Fitting a Helical Minibinder to a Bacterial Carrier Domain

A binding site that mixes exposed hydrocarbon with acidic side chains poses a chemical problem: a partner must cover the nonpolar surface without leaving charged groups stripped of water and unpaired. The target here, a bacterial carrier domain-containing protein, has such a site, spread over helices and loops. All structures and binding effects described below are computed, not measured, and may be mistaken.

Target sequence: MSGAVDFEDVVFRAIDRVNELLPDSSALAKRADEPLAAVGSKLDSMGIVNLIVAVEEEVIRQCGAQISLADMRGNEANDPLETVGSLIDHLANTLHCT

Starting binder, a 94-residue minibinder: SKKRRKRRRRFRRVLRLAIRMYRRTVALPIESEEELEEIMEELEEEFEREMEELKEKEPDLEEEVERALRAFFMDFLRNFKKLLRRQMRRRQRQ

The binder meets the target with its first and third helices. Each round makes substitutions in the running best, initially the starting design, and is compared with it.

Round 1 tests I19T + F76L + L83V. On helix 1, Ile19 rests against the target's Val49 and Ile52; on helix 3, Phe76 covers target Met46 and Val49, which Leu83 approaches only at Met46. Predicted affinity is much lower. All three replacements touch the target, but the binder's Phe72 and Asp75 each lose a hydrogen bond to target Ser45. Smaller side chains, one of them polar, probably cover this hydrophobic surface less well.

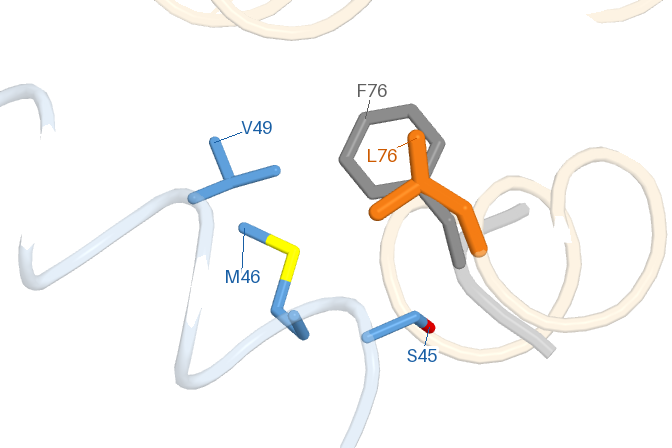
F76L beside target Ser45, Met46 and Val49, with the old side chain gray, the new one orange and the target's residues blue. Here and below, any dashes link polar atoms that lie close in one sampled model; the discussion ignores those that don't recur across predictions.

Round 2 combines I19F + F72S, changing the isoleucine over target Val49 and Ile52 and the helix 3 phenylalanine that lies against target Ser45. The variant is predicted to bind far more weakly. No reliable bound structure emerges, so crowding at position 19 and lost packing at 72 remain conjectures.

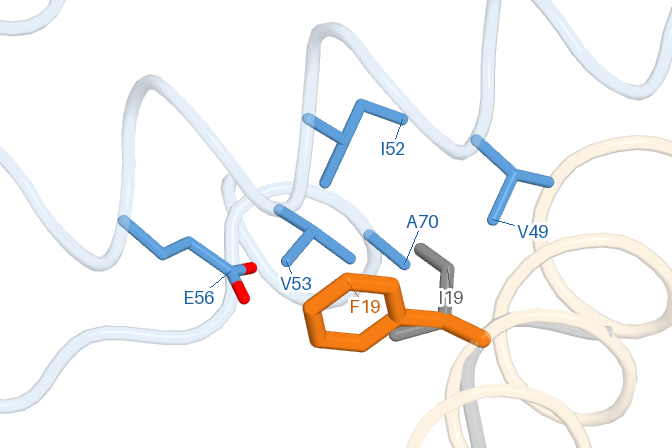
I19F laid onto the earlier design's pose, near target Val49, Ile52 and Val53.

Round 3 makes L15R + R16L + R23N along helix 1. Leu15 touches the target's Ile52, while Arg16 and Arg23 form salt bridges with its Asp71 and Glu56. The set is computed to be strongly unfavorable. Arg15 reaches target Asp79 but leaves Ile52, Leu16 touches only target Ala70, and Asn23 hydrogen-bonds to Glu56. The new ion pair apparently cannot repay the lost packing and salt bridges.

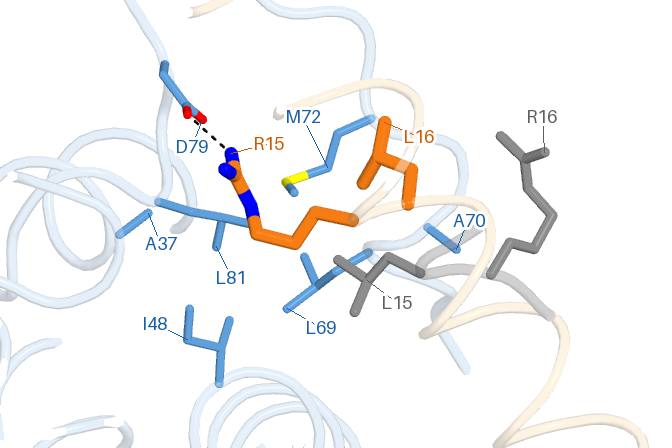
L15R and R16L among target Ile48, Ala70, Asp79 and Leu81.

Round 4 introduces R12Y + K57D. Arg12, on helix 1, pairs with the target's Asp79, hydrogen-bonds to its Met72 backbone and touches its Leu81; Lys57, on helix 2, has no lasting target contact. Predicted affinity is higher, and this variant becomes the running best. Tyr12 packs against target Ala70, Met72 and Leu81 and hydrogen-bonds to Asp79 and the Leu81 backbone. A ring tipped with a hydroxyl plausibly suits this mixed surface. Since Asp57 also stays off the target, tyrosine is the likelier cause, though it is not tested alone.

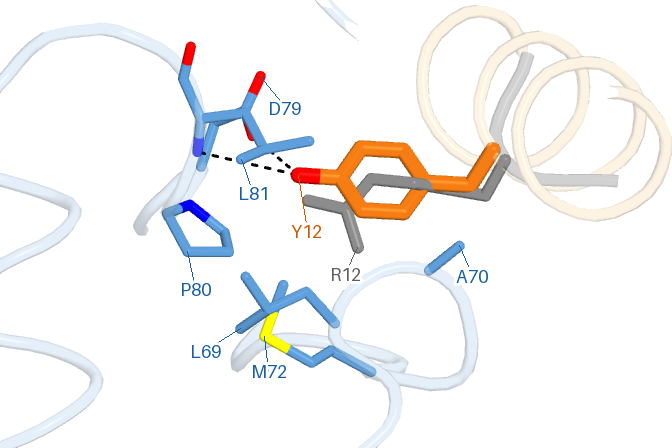
R12Y with target Ala70, Met72, Asp79 and Leu81.

Round 5 applies Y12L + Y22F + F72W to that tyrosine, to helix 1's Tyr22, which spans target Met46, Val49 and Val53, and to the ring beside target Ser45. This design underperforms badly in silico. Leu12 retains only target Ala70, Phe22 leaves Met46, and Trp72 touches Ser45 without the former backbone hydrogen bond. Hydrophobicity alone seems a poor replacement for these specific fits.

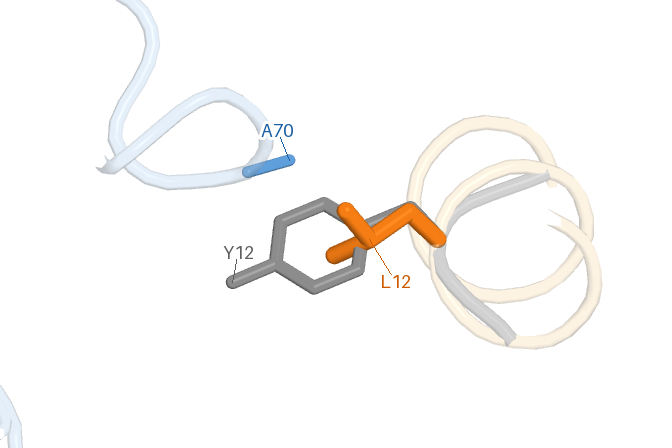
Y12L near target Ala70, with the old binder laid onto the new pose.

In round 6, Y12Q + Y22V replaces both tyrosines, one by target Asp79 and Leu81, the other over target Met46, Val49 and Val53. The pair is predicted to be very harmful. Val22 keeps those partners, but Gln12 merely touches and hydrogen-bonds to target Ala70. The lost reach to Asp79 and Leu81 is a likely cost, although the smaller valine may contribute.

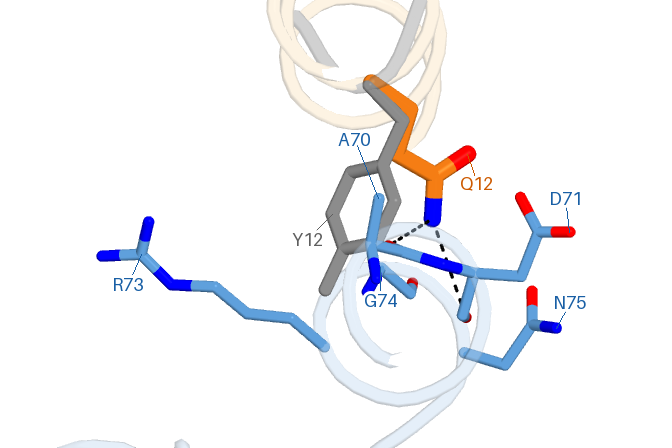
Y12Q near target Ala70, Asp71 and Arg73, with the old binder laid onto the new pose.

Round 7 tries R5L + L15Y + F72N. In the running best, Arg5 on helix 1 grazes the target's Glu76, Leu15 sits against its Ile48 and Ile52, and Phe72 against its Ser45. Computed affinity falls sharply. Leu5 finds target Asn75, but Tyr15 loses Ile52, and Asn72 keeps the backbone hydrogen bond without the packing. Thinner nonpolar contact on both helices could account for the drop.

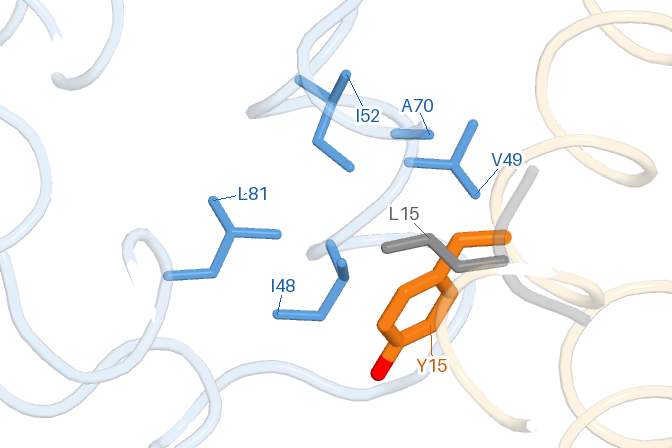
L15Y among target Ile48, Val49 and Ile52.

Round 8 examines R5F + F72N + F80M, again altering the residues near target Glu76 and Ser45, along with helix 3's Phe80, which leans on target Met46. Weaker binding is predicted. All three new side chains only brush their partners, and the binder's Asp75 loses its hydrogen bonds to Ser45. Removing the two rings probably loosens helix 3.

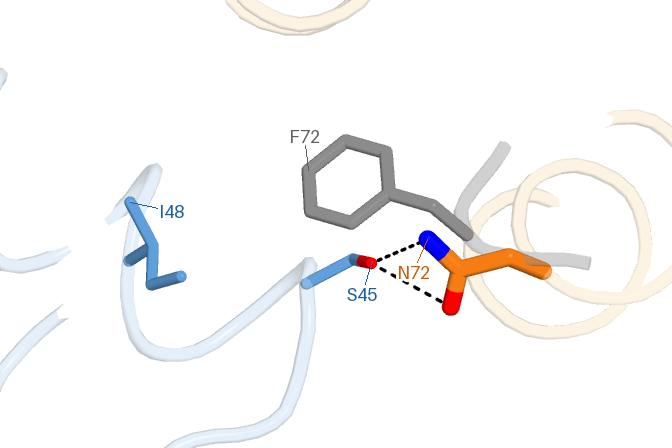
F72N beside target Ser45 and Ile48.

Round 9 pairs Y22H + R23K. Tyr22 covers target Met46, Val49 and Val53, and Arg23 touches Val53 while pairing with target Glu56. Predicted affinity is essentially unchanged. His22 preserves the packing and adds a hydrogen bond to target Asn50; Lys23 keeps the salt bridge but leaves Val53. Each appears to do most of its predecessor's job, and neither is carried forward.

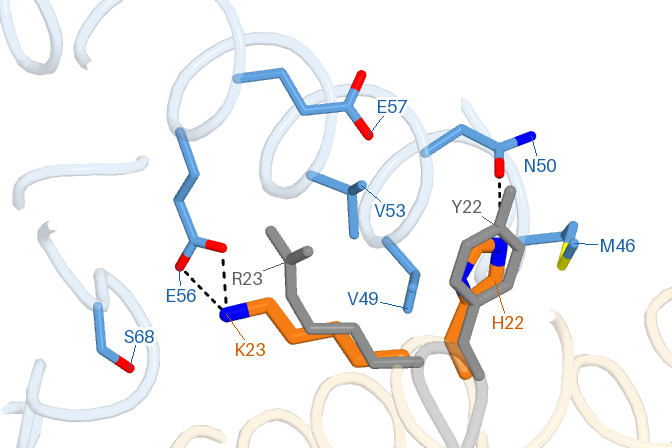
Y22H and R23K facing target Met46, Val49, Asn50, Val53 and Glu56.

Round 10 makes Y12H + L15H + F72Y, at the binder's contacts with target Asp79 and Leu81, with Ile48 and Ile52, and with Ser45, respectively. The combination is computed to be highly unfavorable. His12 touches only target Gly74, His15 keeps both isoleucines and hydrogen-bonds to target Arg73, and Tyr72 lacks the backbone bond to Ser45. The results suggest that a ring at position 12 is not enough if it misses Asp79 and Leu81, though the other substitutions may share the blame.

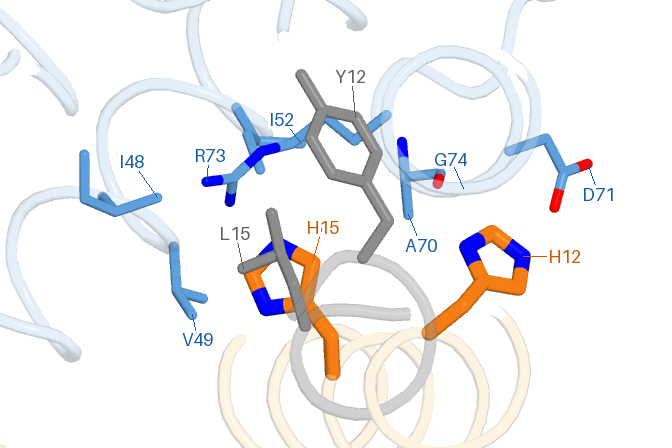
Y12H and L15H near target Ile48, Ile52, Arg73 and Gly74.

Round 11 tests F11Y + R23K. Phe11, on helix 1, touches the target's Ala37, and Arg23 its Val53 and Glu56. The pair is predicted to be harmless but brings no gain, and is set aside. Tyr11 still meets Ala37 and Lys23 still pairs with Glu56, as might be expected of conservative changes.

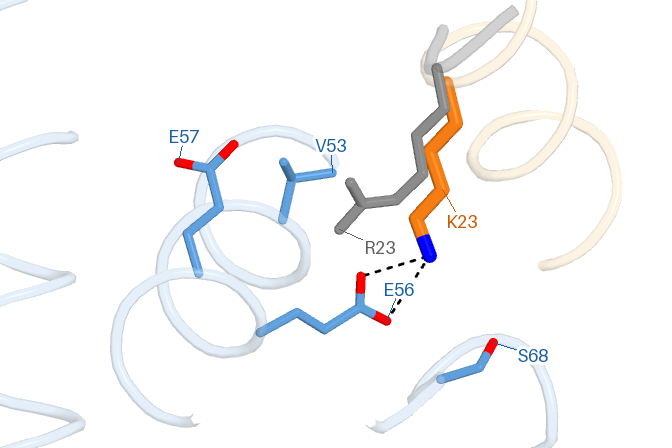
R23K near target Val53 and Glu56.

Round 12 turns to helix 3 with N79Q + L83I. The binder's Asn79 hydrogen-bonds to target Asp44 and touches Met46, which Leu83 just grazes. In silico, the variant matches the running best without displacing it. Gln79 keeps both interactions and Ile83 closes on Met46, perhaps offsetting the loss of binder Phe80's packing there and of hydrogen bonds to target Ser45.

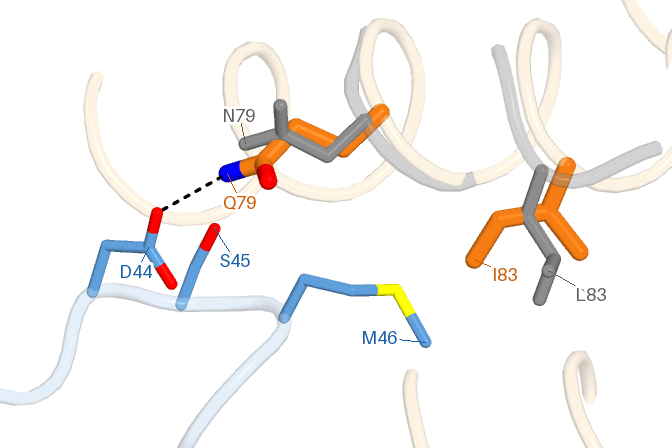
N79Q and L83I beside target Asp44, Ser45 and Met46.

Round 13 makes L83M + R86K farther along that helix, where Leu83 skims target Met46 and Arg86 has no persistent partner. Computed affinity stays about level, so the running best stands. Met83 packs against Met46 and Lys86 remains free. Extra contact at this edge seems to be worth little.

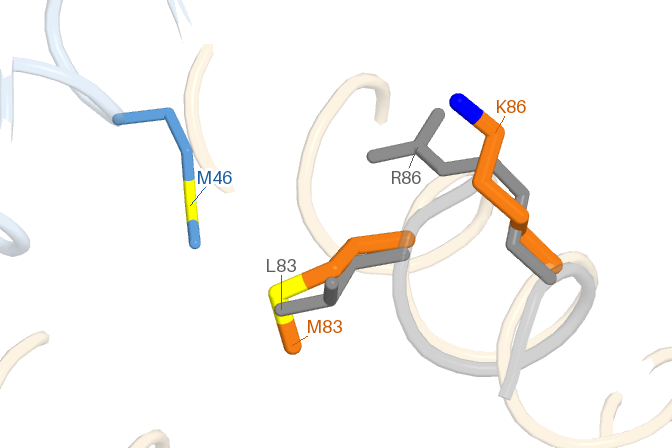
L83M and R86K, with target Met46.

Round 14 brings together I19V + R23Y + D75I. Ile19 lies on target Val49 and Ile52, and Arg23 on Val53 and Glu56. The binder's Asp75 hydrogen-bonds to target Ser45 but sits near the like-charged Asp44. This design is predicted to bind more tightly and becomes the running best. Val19 keeps its packing and adds target Ala70, Tyr23 covers Val53 while hydrogen-bonding to Glu56, and Ile75 rests against Asp44. Relief of charge repulsion is an attractive explanation, but the three contributions cannot be separated.

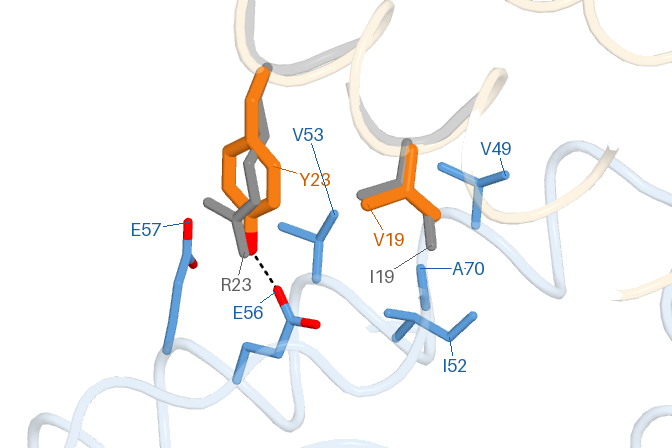
I19V and R23Y against target Val49, Ile52, Val53, Glu56 and Ala70.

Round 15 tries R8S + L15M + Y22T. Arg8, on helix 1, hydrogen-bonds to the backbone of the target's Gly74 and Glu76 and touches its Asp79; Leu15 and Tyr22 cover the hydrophobic stretch from target Met46 to Val53. Predicted affinity is far lower. The binder shifts, Ser8 and Thr22 lose their hold on the target, and Met15 moves to Val49. Shortening side chains at well-separated points probably unseats the helix.

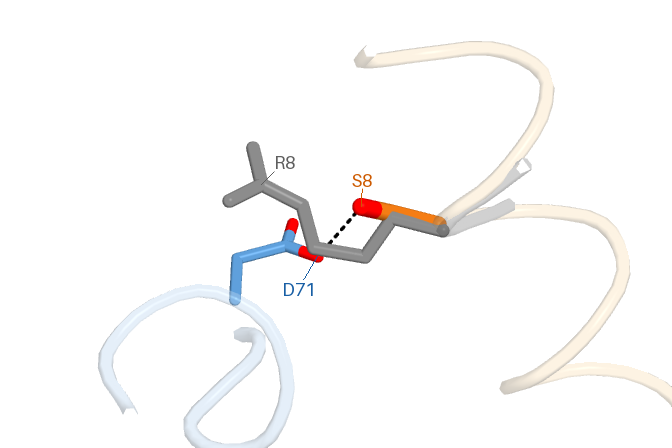
R8S and target Asp71, with the old binder laid onto the new pose.

In round 16, R8E + Y22L again changes the arginine at the target's Gly74 loop and the tyrosine over its Met46, Val49 and Val53. The variant underperforms by a wide margin in silico. There is no dependable model of the complex to inspect, but glutamate cannot donate arginine's hydrogen bonds and might be repelled by target Glu76 and Asp79.

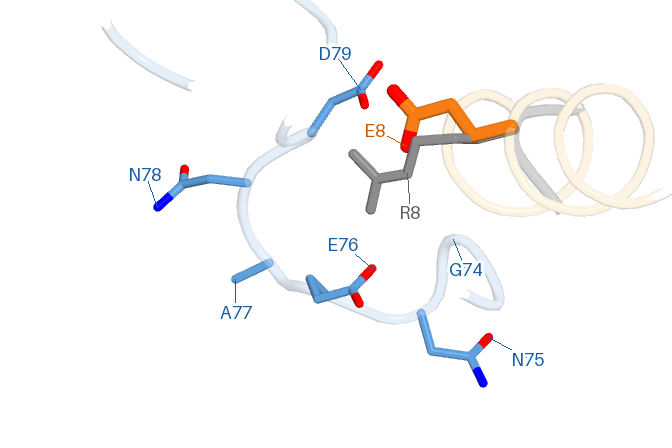
R8E laid onto the earlier design's pose, near target Gly74, Glu76 and Asp79.

Round 17 applies R9Q + R16F + R20I to helix 1. Arg9 touches the target's Gly74, Arg16 lies along its Ala70 and Asp71, and Arg20 forms a salt bridge with Asp71. The set is predicted to be severely harmful. The bound arrangement is too uncertain to read, although stripping positive charge from beside an acidic surface is a plausible cause.

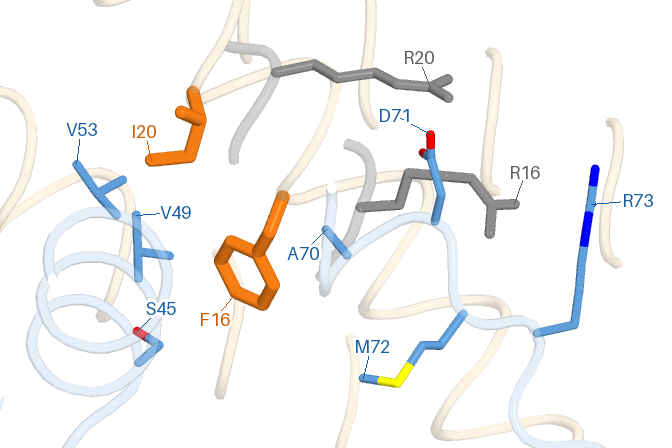
R16F and R20I laid onto the earlier design's pose, near target Ala70, Asp71 and Met72.

Round 18 tests I75L + F76Y. Ile75 touches target Asp44, while Phe76 covers target Met46 and Val49 and makes a backbone hydrogen bond to Ser45. The computed effect is roughly neutral, and the running best is kept. Leu75 and Tyr76 preserve these contacts, suggesting room for close relatives, although the binder's Arg8 and Arg9 slip away from target Gly74.

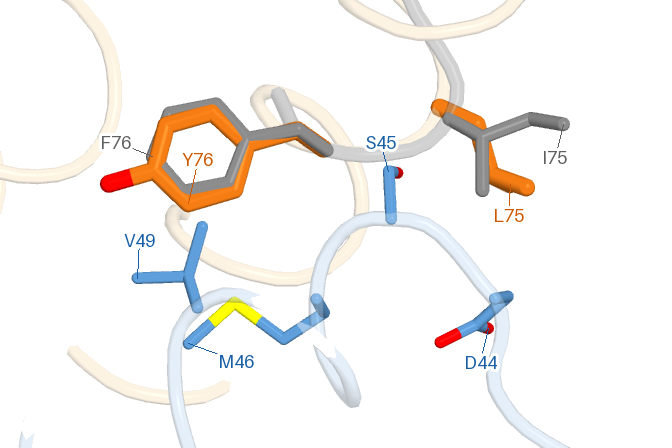
F76Y and I75L beside target Asp44, Ser45, Met46 and Val49.

Round 19 combines R9E + F72L + F76Y, changing the arginine by target Gly74 and the rings over target Ser45, Met46 and Val49. Much weaker binding is predicted. Glu9 gains a salt bridge with target Arg73 and Tyr76 keeps its packing, but Leu72 scarcely reaches Ser45, and the binder's Val19 and Tyr22 lose Val49 and Met46, respectively. Because F76Y was tolerated in round 18, suspicion falls on the other two substitutions.

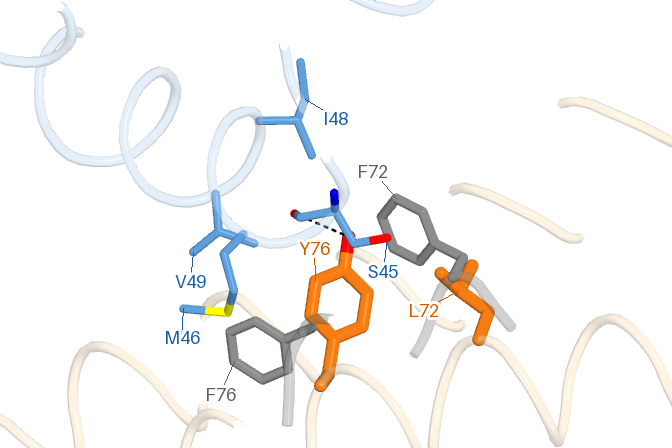
F76Y and F72L near target Ser45, Met46, Ile48 and Val49.

The best design overall is that of round 14, carrying R12Y + K57D + I19V + R23Y + D75I. It outperforms the starting design in silico, with a confidently modelled interface.

Final sequence: SKKRRKRRRRFYRVLRLAVRMYYRTVALPIESEEELEEIMEELEEEFEREMEELKEDEPDLEEEVERALRAFFMIFLRNFKKLLRRQMRRRQRQ

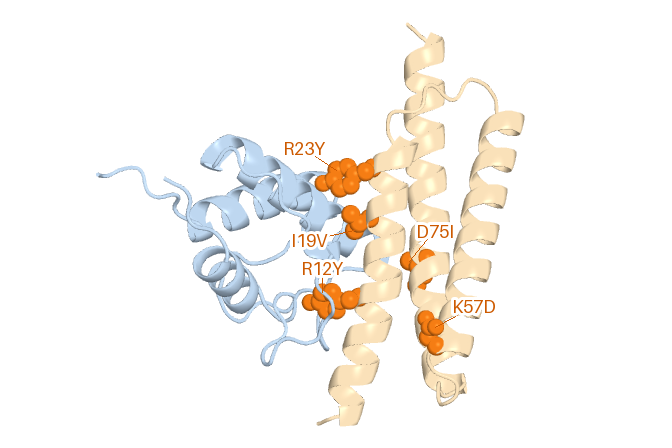
The final complex, with the target pale blue, the binder pale orange and side chains that differ from the start shown as orange spheres.

The predictions favor a binder that covers the target's Met46, Ile48, Val49, Ile52 and Val53 with well-fitted side chains: leucine at binder position 15, valine or isoleucine at 19, tyrosine or histidine at 22, phenylalanine or tyrosine at 76, and phenylalanine at 80. Phenylalanine is also favored at 72, against target Ser45. Every variant replacing Leu15 or Phe72 has lower predicted affinity, although each carries other substitutions too.

Where nonpolar surface adjoins an acid, the predictions favor tyrosine, at binder position 12 by target Leu81 and Asp79 and at 23 by target Val53 and Glu56. Beside target Asp44 they favor isoleucine or leucine at binder position 75 and an amide at 79. Arginines at 8, 16 and 20 are best retained along the acidic stretch from target Asp71 to Asp79, whereas binder positions 11, 83 and 86 accept conservative changes. The choices to avoid, as far as these combined substitutions show, are acids facing the target's acids, small polar side chains over its hydrophobic helix, and new salt bridges that come at the expense of packing.